Interviewer: What is the target?

Designer: It is a DUF3572 family protein from Lichenihabitans, possibly just one domain of it. The binder is a nanobody of 112 residues.

Interviewer: The target sequence is: MTKRPDMRPFATRSTAGPAALRLDAEALAATILTFLAADPDRLGDFLATSGITVDSIRDAAGQPGFATGILTFLASRDDLILELAAQERWRPEDLGTALVRLEGDRGWDGA

The starting nanobody is: EVQLVESGGGLVQAGGSLRLSCVASGITISDLLLAWYRQPPGNERDWVATIYKGRISYADSVKGRFTVSRDNAKNTLYLQMNSLEPEDTATYYCWDLWYNIWGQGTLVTVSS

Backbone model:
């Protein structure tokens, strides 16, 4: 009579939606890149993770996946999420929600 | 050919102000990620401020005292420096991410 795990995540805390983060993907990516470029270690991590070099970043920036790549990188770095949220005076959970929303698991193609 | 050229450095007393300019040629400044860096004597370059697509970020040590702006008609980035302190003494550089180009630098000396 002891075999049921009582694991019911009833609901995530109801954080207000990202009202303070109404940026579209391009605007959020620009904010993130500005934040990354302020620190050579942050920028270097982004470039290395993305397979981009300093010599190739201009060409990469012209490609249709660049903004999404920036969002995906930040979404993988909880430490940087906390730092950017502190810098912008955002709640970290609002930034995290915005990143998930704008990465677009739906695979938008804009065709 | 892409170039960045800084100017406007000089000697100023503590509490004073200076405006630095970074003139770009060979590229249109409005689409660039541009930054100001500074190198104090005998030290490494430190980040000061960045502008990209209308978003500006500042190092904590300069917030409230330094202001970045640009003039697209002159293809020029500015750094307005107010309430200067002796710790602001450095060679100031303009840098562009897309081409990885540095200017030659302009020296700012703040005397106490």
């Amino acid at each position: 009579m002891t075999k049921r795990p009582d694991m019911r995540p009833f609901a995530t805390r109801s954080t207000a939606g990202p009202a303070a983060l109404r940026l579209d993907a391009e605007a959020l990516a620009a904010t993130i890149l500005t934040f990354l470029a302020a620190d050579p270690d942050r920028l270097g991590d982004f470039l290395a993770t993305s397979g981009i070099t300093v010599d190739s970043i201009r060409d990469a920036a012209g490609q249709p996946g660049f903004a999404t790549g920036i969002l995906t990188f930040l979404a993988s770095r909880d430490d940087l999420i906390l730092e950017l949220a502190a810098q912008e005076r955002w709640r970290p959970e609002d930034l995290g929600t915005a990143l998930v929303r704008l990465e677009g698991d739906r695979g938008w193609d804009g065709a | 050919e892409v170039q960045l050229v800084e100017s406007g450095g000089g000697l100023v007393q503590a509490g004073g102000s200076l405006r630095l300019s970074c003139v770009a040629s060979g590229i249109t400044i409005s689409d660039l990620l541009l930054a100001w860096y500074r190198q104090p004597p005998g030290n490494e370059r430190d980040w000061v401020a960045t502008i990209y697509k209308g978003r500006i970020s500042y190092a904590d040590s300069v917030k409230g005292r330094f202001t970045v702006s640009r003039d697209n008609a002159k293809n020029t980035l500015y750094l307005q420096m107010n309430s200067l302190e002796p710790e602001d003494t450095a060679t100031y550089y303009c840098w562009d991410l897309w081409y990885n180009i540095w200017g030659q630098g302009t020296l700012v000396t703040v005397s106490s």

Where do they meet?

Designer: On a mostly helical surface, including the target's A30 to A38 and I57 to F66. Numbering runs sequentially along each chain, not by an antibody scheme. All structures and outcomes here are a model's predictions, plausible but unconfirmed by measurement.

Interviewer: The first candidate makes T50I and R55K in CDR2. The binder's T50 touches target T34, while R55 lies against A27, A30 and T31, hydrogen bonding to T31 and the A27 backbone. What happens?

Designer: The pair is expected to help and becomes the running best. I50 reaches target A37 and A38 as well as T34. K55 covers A30, T31 and T34 and forms a salt bridge with E88, though binder S57 loses its hydrogen bond to Q87. Wider nonpolar contact and charge pairing could both contribute.

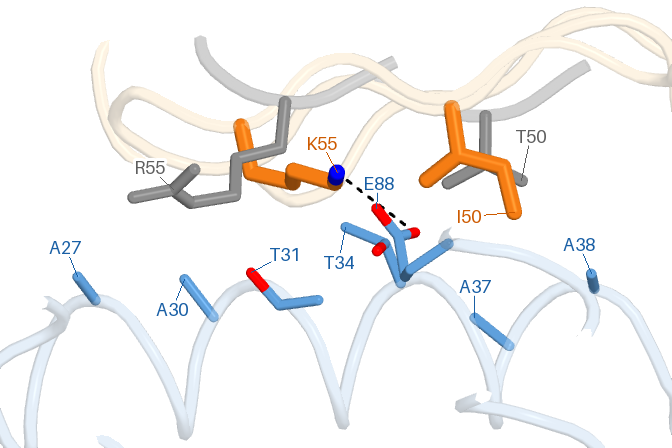
R55K and T50I are shown near target A30, T34, A37 and E88, with old side chains gray, new ones orange and target residues blue. Dashes in these pictures mark polar contacts in a single prediction; the text counts only contacts that most of the models share.

Interviewer: Next is L32S in CDR1, where the leucine has no lasting contact with the target.

Designer: This candidate is superior by the score, so S32 stays. The serine makes no lasting contact either, leaving the gain unexplained by the interface.

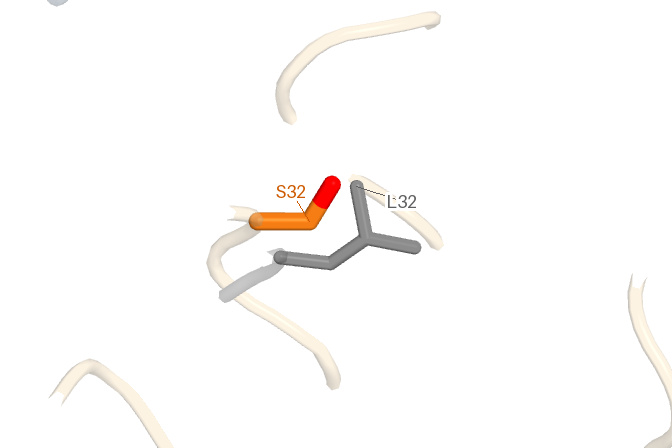
L32S is shown with no target residue near enough to draw.

Interviewer: What about I29L with I50T? The binder's I29 sits off the interface, and I50 covers target T34, A37 and A38.

Designer: That is expected to be a weaker binder, and neither change is kept. L29 also stays off the target, and T50 touches only T34, although binder W98 gains a backbone hydrogen bond to R58. Uncovering the alanines probably costs something, but I29L may share the blame.

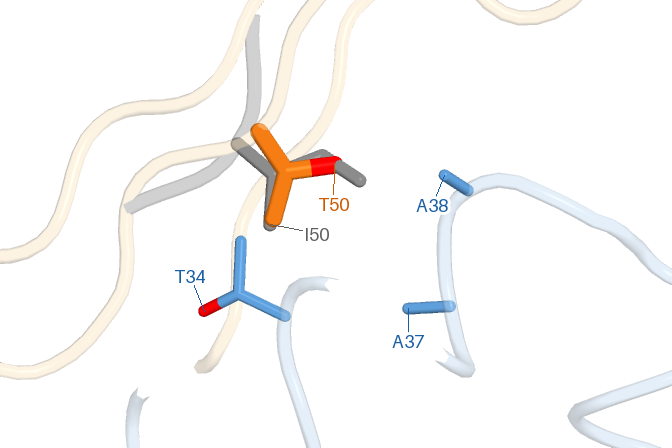
I50T is shown beside target T34, A37 and A38.

Interviewer: Now L33V and K55L. The binder's L33 rests on the target's L33 and A37, and K55 pairs with E88.

Designer: These are expected to hurt, so both are dropped. The shorter valine misses A37. L55 retains A30, T31 and T34 but cannot form the salt bridge. Binder W95 picks up A37 and L43, while S57 loses a hydrogen bond it had formed with T34. The missing charge and shorter reach are plausible causes.

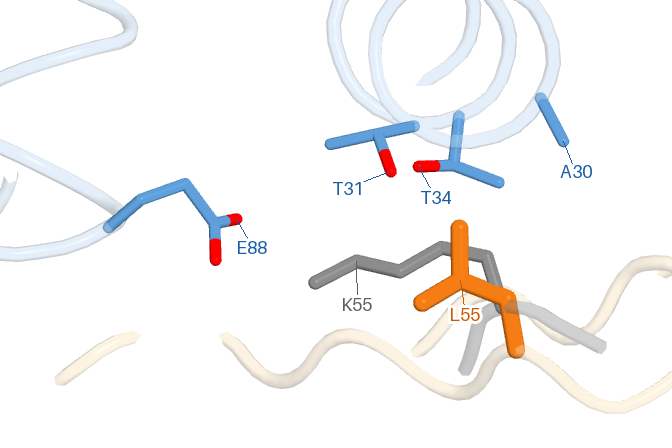
K55L is shown with target A30, T31, T34 and E88.

Interviewer: And Y52F with Y99I? The binder's Y52, in CDR2, lies on target A30 and L33, and Y99, in CDR3, lies on R58.

Designer: The candidate is far inferior by the score and is set aside. F52 keeps its neighbours and adds F66, but I99 only grazes R58. Binder L97 also loses target I57, and W98 loses R58 and F66. CDR3 seems to loosen, though either change could be responsible.

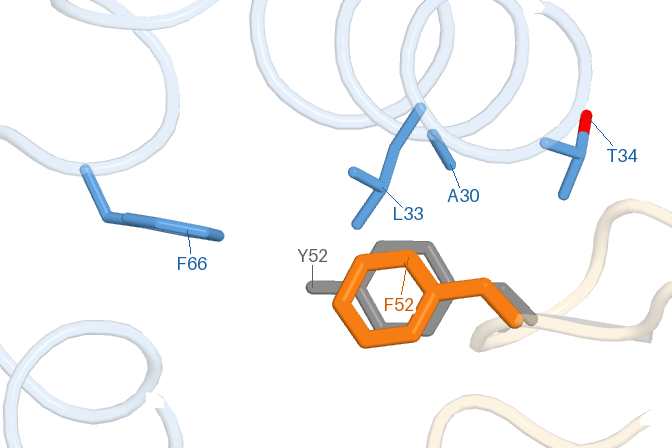
Y52F is shown among target A30, L33, T34 and F66.

Interviewer: Then come Y99E and N100V in CDR3, where the old residues touch target R58 and V54 respectively.

Designer: Together they are expected to hurt, and the running best stands. E99 forms a salt bridge with R58, and V100 still touches V54. Perhaps an exposed charge pair is worth less than a ring lying against arginine, but the valine's effect is not separated.

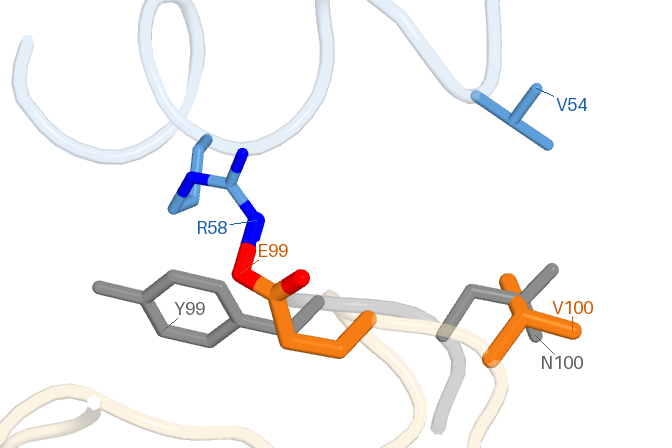
Y99E and N100V are shown beside target R58 and V54.

Interviewer: How do L33M and Y52Q fare? The old binder residues both touch target L33, with the leucine also on A37 and the tyrosine on A30.

Designer: We expect a much weaker binder, so neither is adopted. The model cannot place it reliably, so there are no new contacts to read. Flexible side chains may suit this nonpolar patch less well than the leucine and the ring.

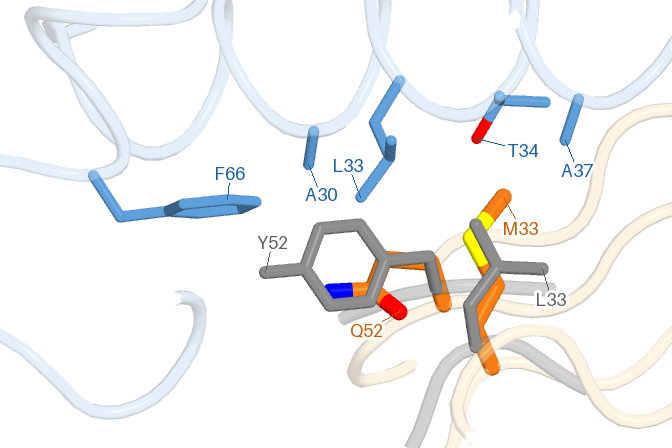
Y52Q and L33M are shown near target A30, L33, T34 and A37.

Interviewer: Consider S57I and W98F. The binder's S57 hydrogen bonds to target T34, and W98 sits among target L33, I57, R58, A61 and F66.

Designer: This is expected to be a stronger binder, and it takes over as the running best. The new isoleucine leans on T34, whose methyl group offers nonpolar contact. F98 keeps the tryptophan's neighbours except F66. This candidate alone cannot say which change matters.

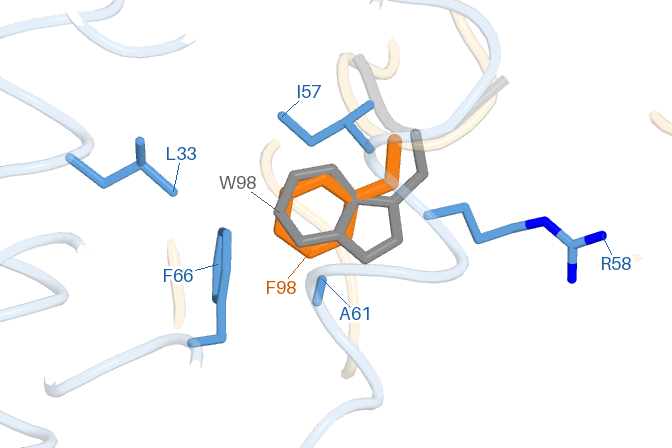
W98F is shown among target L33, I57, R58, A61 and F66.

Interviewer: What does F98W do alone? The phenylalanine touches target L33, I57, R58 and A61.

Designer: The score is essentially unchanged, so F98 remains. Tryptophan regains F66 with no evident benefit. Either ring appears to serve, which points to S57I as the source of the previous gain.

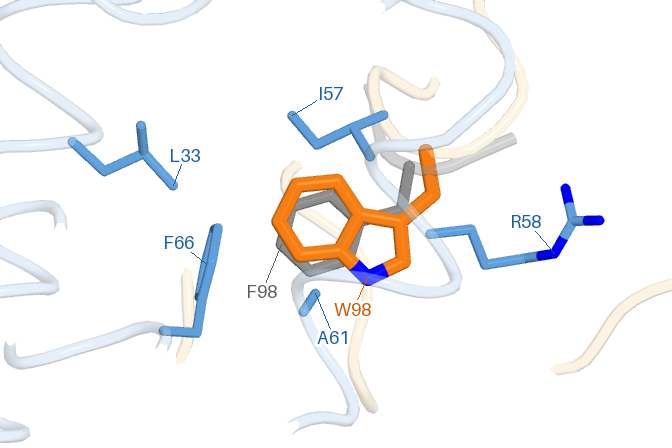
F98W is shown with target L33, I57, R58, A61 and F66.

Interviewer: Next, Y52V and Y99D replace the binder's tyrosines, one on target A30 and L33, the other on R58.

Designer: The pair is expected to hurt badly and is discarded. No dependable binding arrangement emerges. Both replacements are much smaller, so lost ring surface is a likely cause, at either position or both.

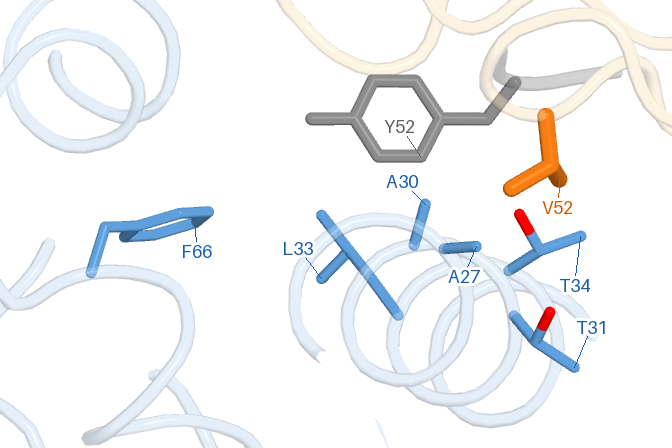
Y52V is shown near target A30, L33, T34 and F66.

Interviewer: And N100W? In the running best, the binder's N100 only brushes target V54.

Designer: It comes out about level, and N100 stays. W100 reaches target L43, L47 and V54, while binder L97 gains L33 and F98 gains F66. The added contacts bring no clear reward, suggesting this position is peripheral.

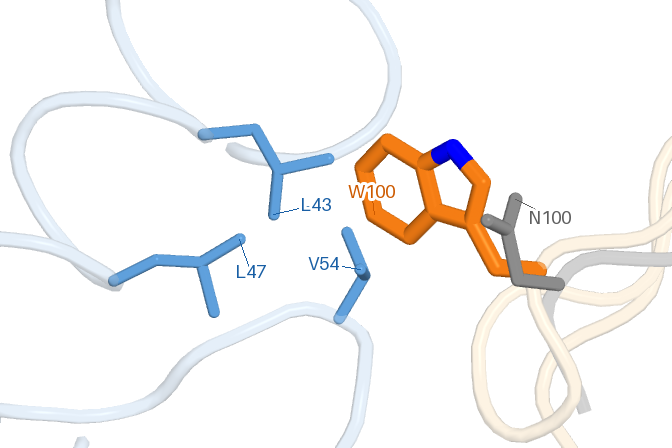
N100W is shown with target L43, L47 and V54.

Interviewer: What of K55Y with I57Q? The binder's K55 spans target A30, T31 and T34 and pairs with E88, while its I57 touches T34.

Designer: The candidate is inferior by the score, so both are left behind. Y55 touches only A27 and A30, and binder K53 loses contact with A30. Q57 hydrogen bonds to T34 and Q87 and touches F35, but that apparently cannot offset the lost salt bridge and packing.

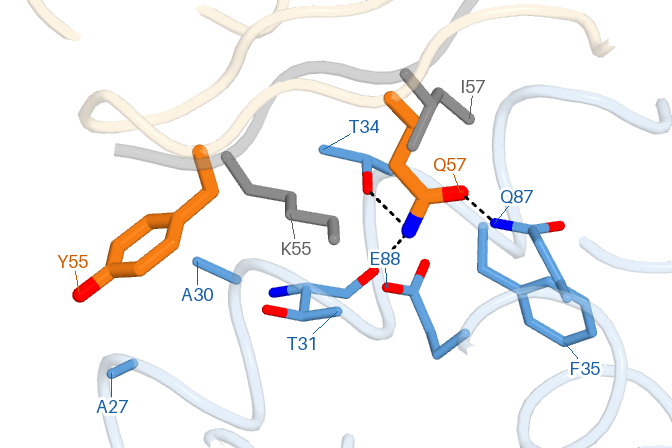
K55Y and I57Q are shown near target A27, A30, T34, F35, Q87 and E88.

Interviewer: Now F98D and Y99L. The binder's F98 nestles among target L33, I57, R58 and A61, with Y99 against R58.

Designer: A far weaker binder is expected, and the running best holds. The model finds no convincing placement. Burying aspartate among mostly nonpolar residues is probably costly, and losing the ring at 99 may add to that.

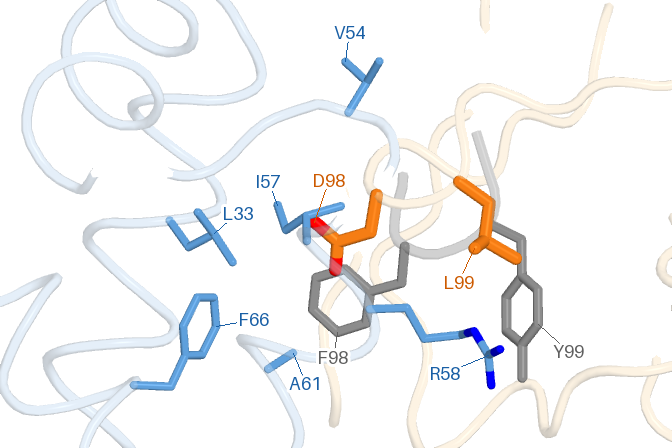
F98D and Y99L are laid onto the earlier design's pose near target L33, I57, R58, A61 and F66.

Interviewer: How about Y52R with F98Y? The binder's Y52 covers target A30 and L33, and F98 meets L33, I57, R58 and A61.

Designer: These changes are expected to hurt greatly and are not retained. The docking is too uncertain to give contacts. A charge on a nonpolar patch or a buried hydroxyl could each be responsible.

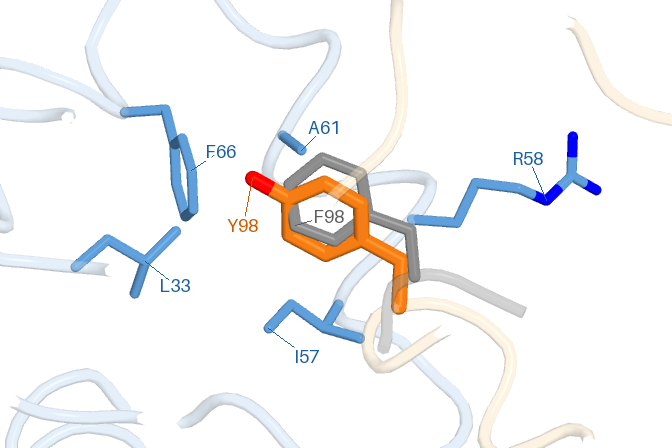
F98Y is laid onto the earlier design's pose among target L33, I57, R58, A61 and F66.

Interviewer: What about K55F alone, replacing the lysine that touches target A30, T31 and T34 and pairs with E88?

Designer: It is expected to hurt, so lysine stays. F55 touches A27 and A30 but gives up T31, T34 and E88. As with leucine and tyrosine here, the salt bridge disappears, which supports a role for the positive charge.

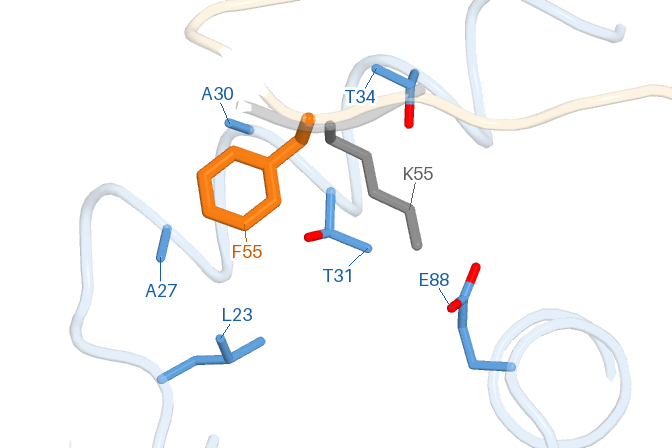
K55F is shown near target A27, A30, T31, T34 and E88.

Interviewer: And Y52P, replacing the binder's ring over target A30 and L33?

Designer: By the score it is far inferior, and Y52 is kept. No trustworthy pose results. Proline removes the aromatic surface and may also distort CDR2.

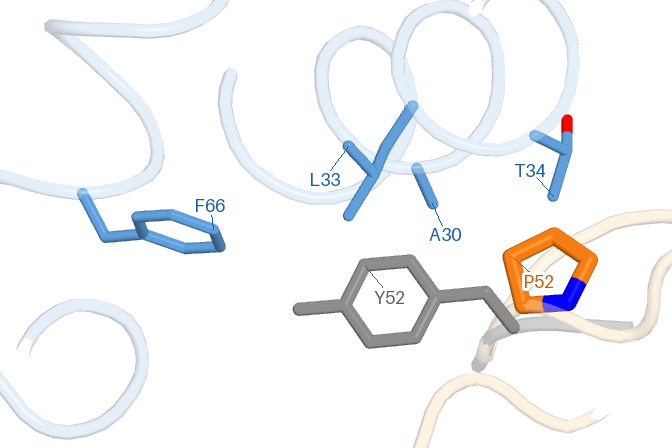
Y52P is laid onto the earlier design's pose near target A30, L33, T34 and F66.

Interviewer: Which design is best overall?

Designer: The one carrying L32S, T50I, R55K, S57I and W98F. It is expected to be a much stronger binder than the start, and its modelled interface is confident.

Its sequence is: EVQLVESGGGLVQAGGSLRLSCVASGITISDSLLAWYRQPPGNERDWVAIIYKGKIIYADSVKGRFTVSRDNAKNTLYLQMNSLEPEDTATYYCWDLFYNIWGQGTLVTVSS

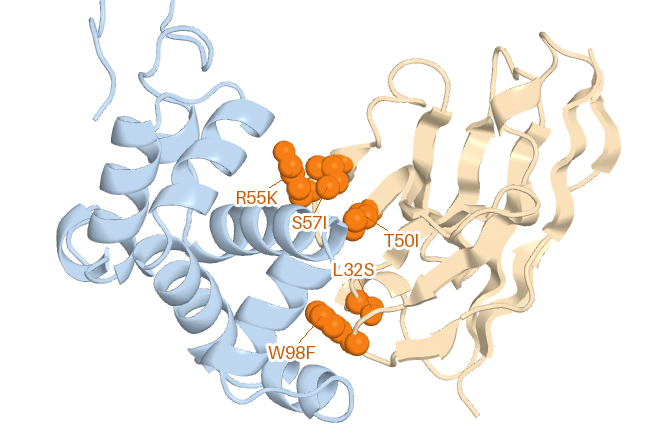
The final complex is shown with the target pale blue, the binder pale orange and side chains differing from the start as orange spheres.

Interviewer: So what does this target want from a binder?

Designer: The predictions favor nonpolar cover for the target helix from A30 to A38, supplied by binder L33, W47, I50, Y52 and I57. Beside it, they favor lysine at 55 to pair with target E88, while K53 pairs with E26. In CDR3, L97 meets target L43 and I57, phenylalanine or tryptophan suits 98, and Y99 lies against R58. Away from the interface, serine is preferred to leucine at 32.

They argue against uncharged replacements at 55 and against giving up Y52, though only proline there is tested alone. With less certainty, since those changes come in pairs, they also disfavor polar groups at 98, smaller residues at 33 or 50, and losing the ring at 99. Extra bulk at 100 brings no predicted gain.